Interviewer: An exposed β-strand offers backbone groups that need hydrogen-bond partners, alongside greasy side chains that water solvates poorly. How does a small protein satisfy both? Our target is a DUF4286 domain-containing protein from a Bacteroidota bacterium, and our design is a 78-residue minibinder.

Target sequence: MIIYNTTINVNDDIVDDFINWIKQKYIPKIIDTRLFIEVNLFEVLVEEEMGGITFSLQHSIRSIDDYNEFNEKYFQKFDKMFYDKFTNNYVTFSSILQKVEL

Starting binder: SVRELVLRALDAARDLLAALVADGWRIRSVTVNVPTDDGPESEEELRALAEAYFREHFPDLLDDPDVEVEFEFRFSPR

In silico complex, binder last:
């Protein structure tokens, strides 16, 4: 199993708007790409030294090939949606993780 | 500054990433997105900053041959 995780730190004053927007606009469009098995949003319950509230948007994927397709064909569109809505109010960190099978 | 935005992204990701690794997830790739209007003065310096950060908080990750770490500094989309 592979996860494409996007960690999103948003400024305190836009958190409610972010939650409404990501649930109503962003995640539905991510799902519509049909590249992901599942998409879940989590709040990361850790005090941030540099401020803001941290979320994790976890995309379950079948293979690295689906991530490569997302990155090639869709990432800039979704990055622009985020930027157009929340300019200067967020940063993100993305990672690809694979479950180690024992 | 762009350095501060990079550090902010890394700080935000640190505890979750560490928890996933402890739960048996292996990191295959990382990307830092810095949505700012300013470009980097030196991408090489940003990469060194991120590498130093990872060596401090995730010892051995950068030396793992099964891990593909790529610091991609994405700035304002066009």
């Amino acid at each position: 199993m592979i996860i494409y995780n996007t960690t999103i730190n948003v400024n305190d004053d836009i958190v409610d708007d972010f939650i409404n927007w990501i649930k109503q606009k962003y995640i539905p469009k991510i799902i519509d790409t049909r590249l992901f098995i599942e998409v879940n949003l989590f709040e990361v319950l850790v005090e941030e030294e540099m401020g803001g509230i941290t979320f994790s948007l976890q995309h379950s994927i079948r293979s690295i090939d689906d991530y490569n397709e997302f990155n090639e064909k869709y990432f800039q569109k979704f990055d622009k949606m985020f930027y157009d809505k929340f300019t200067n109010n967020y940063v993100t960190f993305s990672s690809i993780l694979q479950k180690v099978e024992l | 500054s762009v350095r501060e935005l990079v550090l902010r992204a890394l700080d935000a990701a640190r505890d979750l990433l560490a928890a996933l690794v402890a739960d048996g997830w292996r990191i295959r790739s990382v990307t830092v997105n810095v949505p700012t209007d300013d470009g980097p003065e030196s991408e090489e310096e940003l990469r060194a900053l991120a590498e130093a950060y990872f060596r401090e908080h995730f010892p051995d990750l950068l030396d793992d041959p099964d891990v593909e770490v790529e610091f991609e500094f994405r700035f304002s989309p066009r």

Designer: The binder pairs its first strand with the target strand running through T92, S94, I96 and Q98, and lays its first helix over the target's V91, F93 and L97. All structures are computed rather than measured, and each effect comes from a model's assessment of the predicted interface. Every candidate is compared with the reference, the best design so far.

Interviewer: What does R28L+P77S do, in the binder's first strand and tail?

Designer: Predicted affinity rises, and this becomes the reference. L28 gives up arginine's hydrogen bond to target Q98 but keeps the backbone pairing with I96 and the packing against both. S77 lets go of target D79, K80 and Y83, while binder S76 gains a hydrogen bond to D79. Leucine plausibly suits the nonpolar I96, though either edit could be responsible.

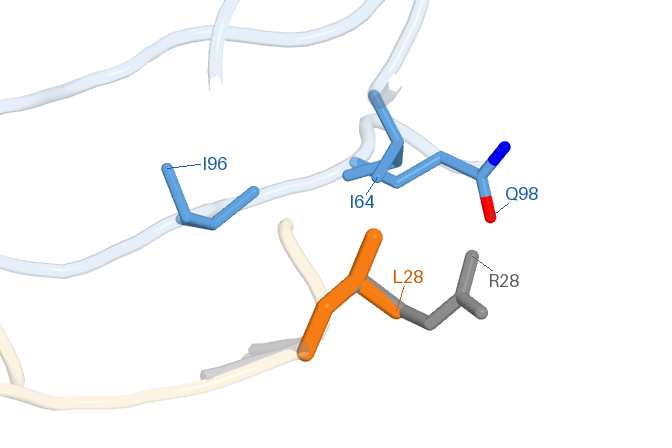
R28L beside target I64, I96 and Q98, with the old side chain gray, the new one orange and target residues blue. In every panel, a dashed line is a polar contact in that particular model; the text counts only contacts that most of the models share.

Interviewer: And L5M+A9V, in the first helix?

Designer: Computed binding goes up, so both edits are carried forward. The old residues each touched only target V91. Flexible M5 also reaches V10, N11, N89 and Y90, while V9 spans the target's T7 to N9 and V91 to F93. I infer that the helix now fills the space over these neighboring strands more completely.

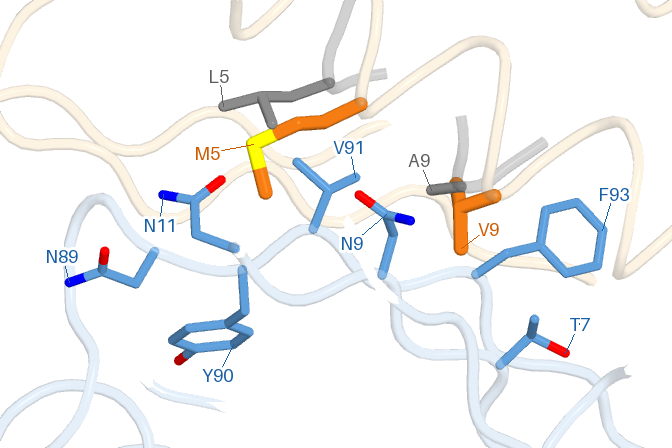
L5M+A9V, with the old binder laid onto the new pose, near target T7, N9, N89, V91 and F93.

Interviewer: Farther along that helix, what about A12G+A13R?

Designer: Predicted affinity falls sharply, and the model finds no convincing way to dock the binder. A12 sat against target T54, and A13 against T7 and F93. Glycine may loosen the helix, and arginine may force a long, charged group into a tight space, but there are no dependable new contacts to check.

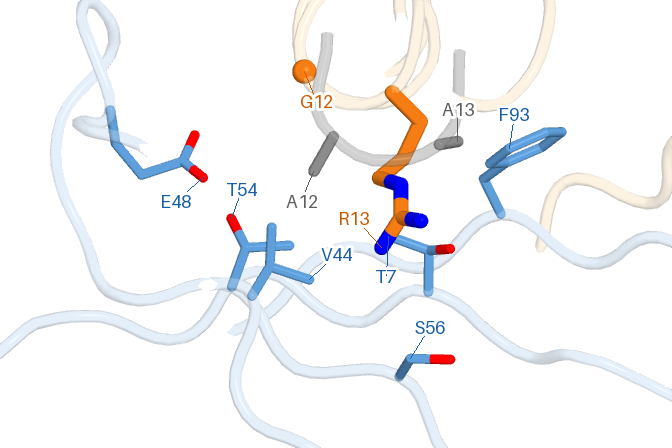
A12G+A13R near target T7, V44, T54 and F93.

Interviewer: How does A13V+R74G fare, in the helix and second strand?

Designer: It is a poorer predicted binder. V13 touches target T7 and F93, just as alanine did. G74 loses arginine's salt bridge to target D79 and only grazes Y83. The missing charge pair is a likely cost, although branched valine could also fit the helix less comfortably.

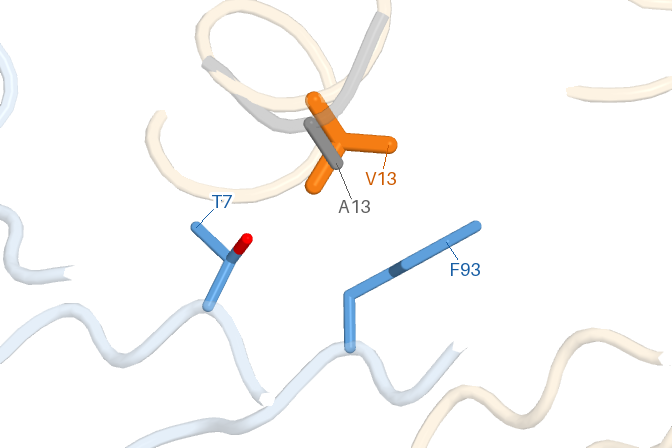
A13V with target T7 and F93.

Interviewer: What about V9A+W25Y, in the helix and at the start of the first strand?

Designer: Computed binding goes down. A9 retreats to target V91 alone. Y25 still meets target I3 and L97 through K99, but loses M1 and I2, which the larger tryptophan reached. Both edits shrink the covered surface, so both may contribute.

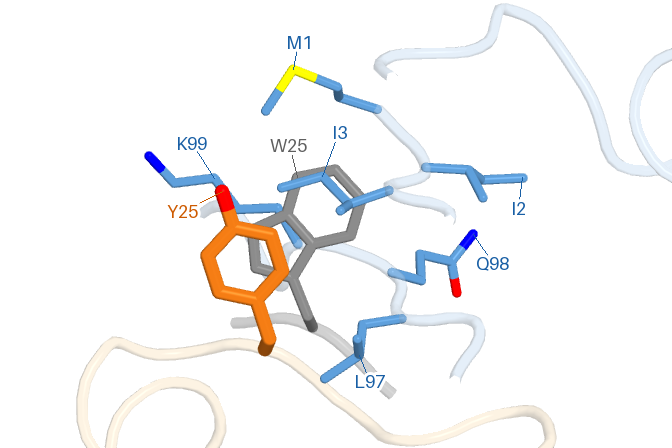
W25Y among target M1, I2, I3, L97, Q98 and K99.

Interviewer: And E4D+P35G, early in the helix and late in the first strand?

Designer: This is a better predicted binder and takes over as the reference. Position 4 makes no lasting target contact either way. P35 rested on target Y83 and Y90 and made backbone hydrogen bonds to T87 and N88; G35 instead pairs with the Y90 backbone. Binder V2 and T36 also gain contact with target N89. Glycine has the backbone NH that proline lacks, which may let the strand pairing continue, though its effect is not isolated.

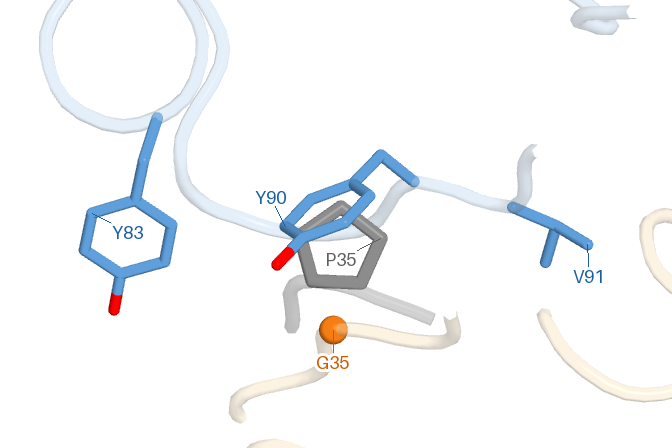
P35G beside target Y83, Y90 and V91.

Interviewer: What happens with V9L+T36H, in the helix and at the first strand's end?

Designer: Predicted affinity falls. L9 touches the same target residues as valine, so its extra size finds no new partner. H36 trades threonine's hydrogen bond to target N89 for packing against N88, and binder R8 loses its hydrogen bond to target N9. Those polar losses could explain the drop.

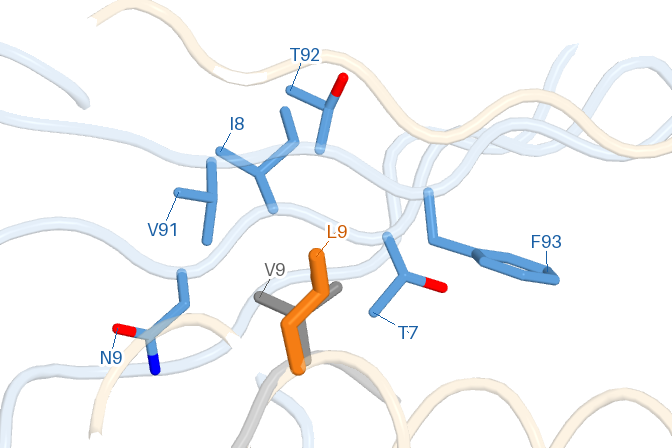
V9L with target T7, I8, N9, V91, T92 and F93.

Interviewer: How about W25F+V30A, both in the first strand?

Designer: The candidate is a poorer predicted binder. F25 keeps tryptophan's partners except target I2, and A30 still touches target F93, as valine did. Smaller side chains probably cover these nonpolar patches less well, and alanine is also less inclined to form a strand.

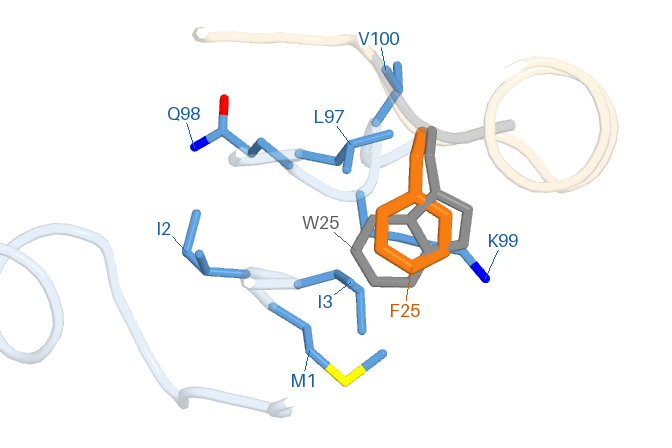
W25F near target M1, I2, I3, L97 and K99.

Interviewer: What does L20F+S29T do, late in the helix and within the strand?

Designer: Computed binding goes down steeply. F20 keeps target L97 and adds I3, while T29 keeps the backbone bond to target I96 and adds packing there. Elsewhere, though, binder I27 loses target L97, and V2 and T36 lose N89. The added bulk may shift the binder, but the contacts don't fully explain so large a drop.

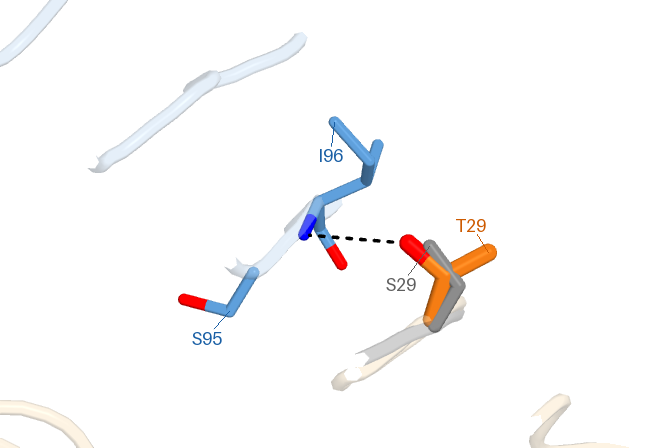
S29T beside target S95 and I96.

Interviewer: And T36A+F54Y, at the strand's end and in the second helix?

Designer: Predicted affinity falls. A36 has no hydroxyl, loses the hydrogen bond to target N89 and only brushes that region. Y54 meets target F93 as phenylalanine did, but brings a hydroxyl with no evident partner on the target. Either change could carry a cost.

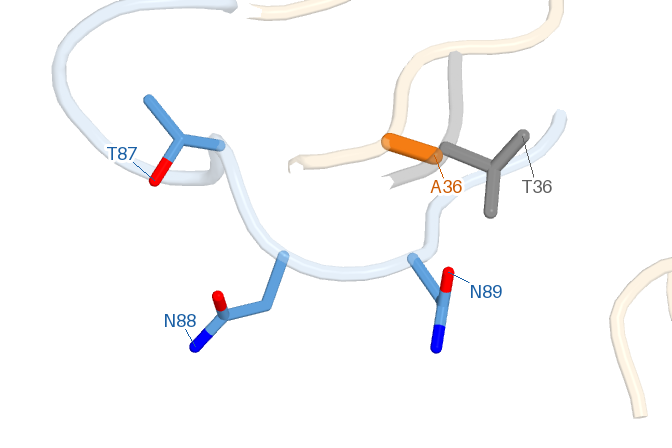
T36A near target T87, N88 and N89.

Interviewer: What if the two aromatic edits are combined, as W25F+F54Y?

Designer: That makes a much poorer predicted binder. F25 again loses target I2, Y54 stays on F93, and binder V2 and T36 lose target N89. Each edit appeared in a milder setback with a different partner, so their costs may compound here, although neither is seen alone.

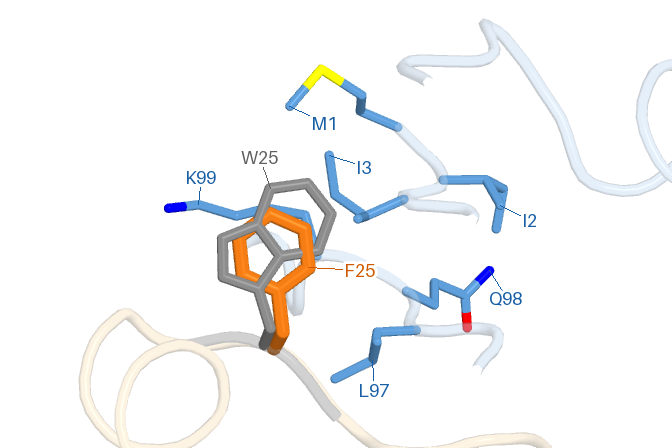
W25F with target M1, I2, I3, L97, Q98 and K99.

Interviewer: How does V30A+V32F fare, shrinking one strand residue and enlarging another?

Designer: Computed binding goes down. Both positions still touch target F93, and F32 adds V91. However, binder V9 loses target T7, and R8 loses its hydrogen bond to target N9. The ring may be nudging the helix aside, since these losses do not appear when V30A accompanies W25F.

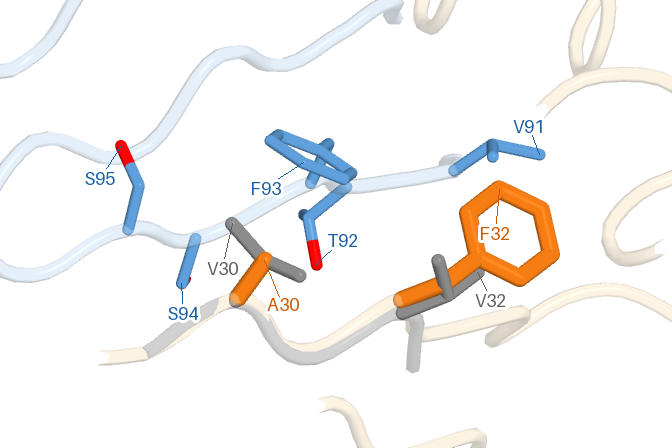
V30A+V32F along target V91, T92, F93, S94 and S95.

Interviewer: What about M5F+D23E, near opposite ends of the first helix?

Designer: Predicted affinity falls. E23 retains the backbone hydrogen bond to target K99. F5 keeps target N89 and V91 but loses Y90, and the bond from binder R8 to target N9 disappears. A rigid ring may follow this surface less well than methionine does.

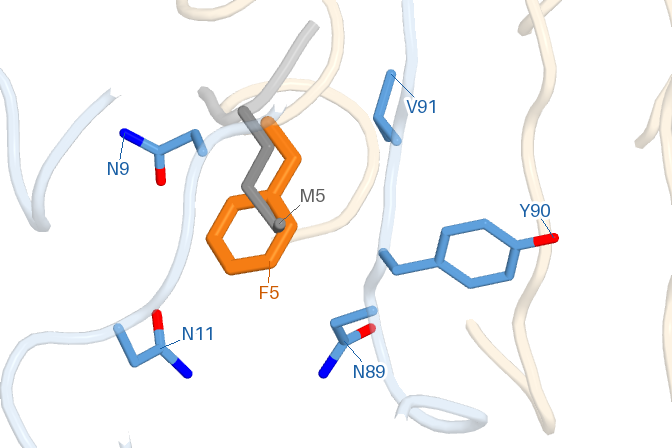
M5F near target N9, N11, N89, Y90 and V91.

Interviewer: And M5Q+L61V, in the first and third helices?

Designer: It is a poorer predicted binder. Q5 forms hydrogen bonds with target N9 and N11 and keeps V91, but leaves N89 and Y90, while binder R8 again loses its bond to target N9. The new polar contacts may not repay the lost packing. Position 61 has no persistent target contact before or after, though it could affect the binder's fold.

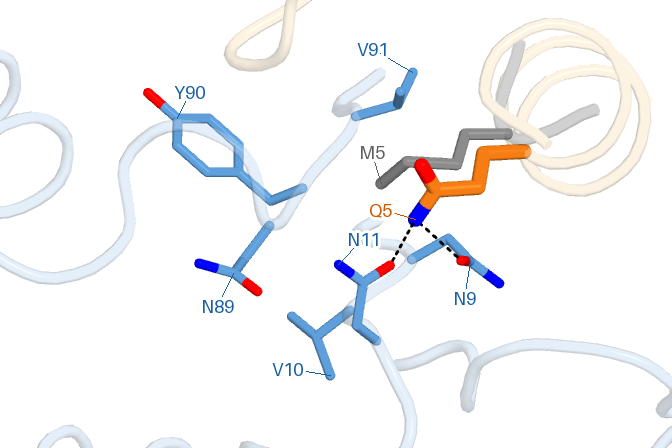
M5Q with target N9, V10, N11, N89, Y90 and V91.

Interviewer: What does V30Y+G35F do to the first strand?

Designer: Computed binding goes down. Y30 keeps target F93 and adds S95. F35 preserves the backbone pairing with target Y90 and adds packing against Y83 and Y90, while binder V2 loses target N89. These mostly added contacts don't explain the outcome, though crowding by the rings is possible.

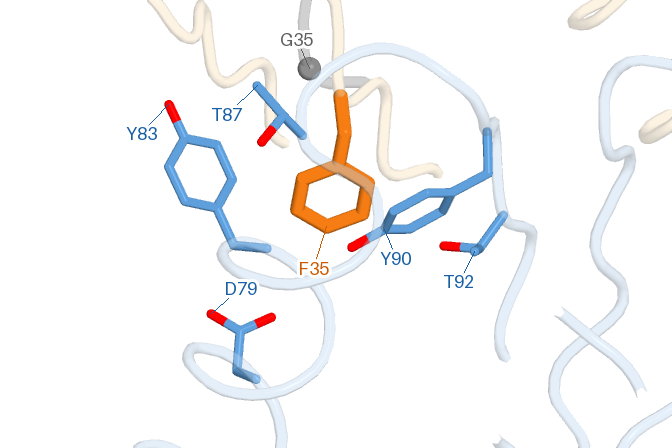
G35F near target D79, Y83, T87, Y90 and T92.

Interviewer: How about A12L+L17F, in the middle of the first helix?

Designer: Predicted affinity falls a long way, and no trustworthy complex emerges. A12 only skimmed target T7, V44, V46 and T54, while L17 lay against F93 and L97. Enlarging both may prevent the helix from settling onto the sheet, but I cannot say which matters more.

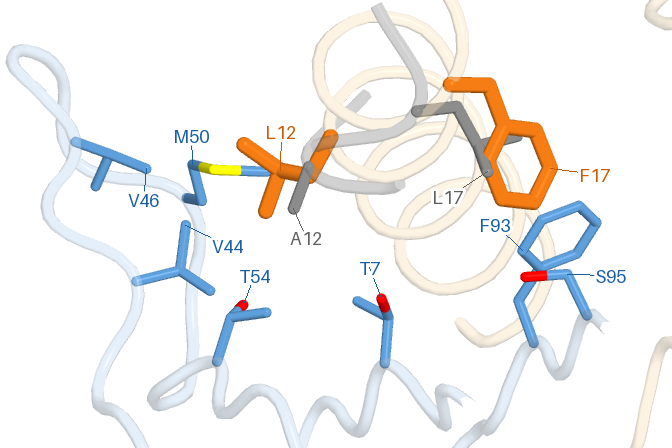
A12L+L17F near target T7, V44, V46, T54 and F93.

Interviewer: And M5A+V9A, earlier in that helix?

Designer: Computed binding goes down sharply. Both alanines touch only target V91. Position 5 loses N89 and Y90, and position 9 loses T7, I8, N9, T92 and F93. Methyl groups appear too short to fill this space, consistent with the gain from L5M+A9V.

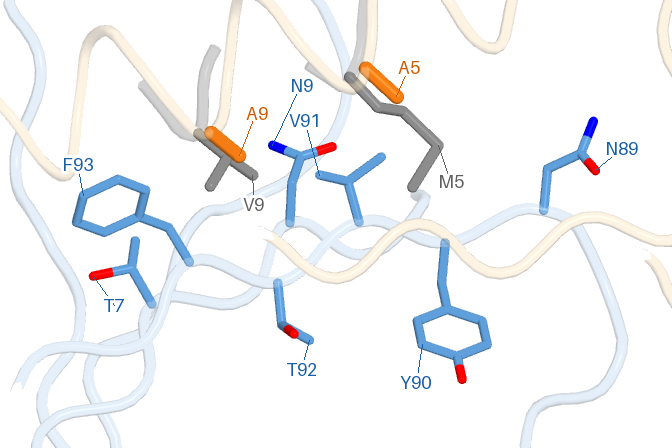
M5A+V9A with target T7, N9, N89, Y90, V91 and F93.

Interviewer: Which design comes out best overall?

Designer: The reference carrying R28L+P77S, L5M+A9V and E4D+P35G. It is a much better predicted binder than the start, and its interface is modelled with confidence.

Final binder: SVRDMVLRVLDAARDLLAALVADGWRILSVTVNVGTDDGPESEEELRALAEAYFREHFPDLLDDPDVEVEFEFRFSSR

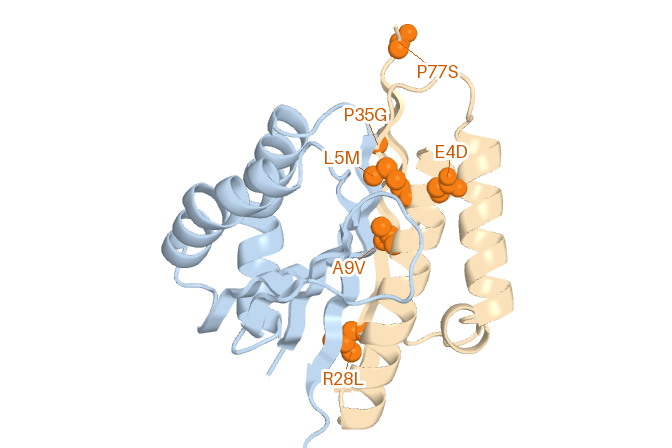
The whole final complex, with the target pale blue, the binder pale orange and side chains that differ from the start as orange spheres.

Interviewer: So what does this target want from a binder?

Designer: The predictions favor a strand that pairs with the target backbone from Y90 to Q98, beside well-fitted nonpolar side chains covering V91, F93 and L97. On the binder, that means flexible M5 and compact V9 in the helix, broad W25 over the target's N-terminus and L97, and V30, V32 and F54 around target F93. L28 and G35 fit the strand pairing, and the favored polar links run from binder R8, T36 and R74 to target N9, N89 and D79.

The predictions favor keeping alanine at 12 and 13 and leucine at 17 and 20. They argue against trimming 5, 9 or 25, or adding rings along the helix and paired strand. Because the edits come in pairs, these preferences are inferences, but fit appears to matter more than simply touching more of the target.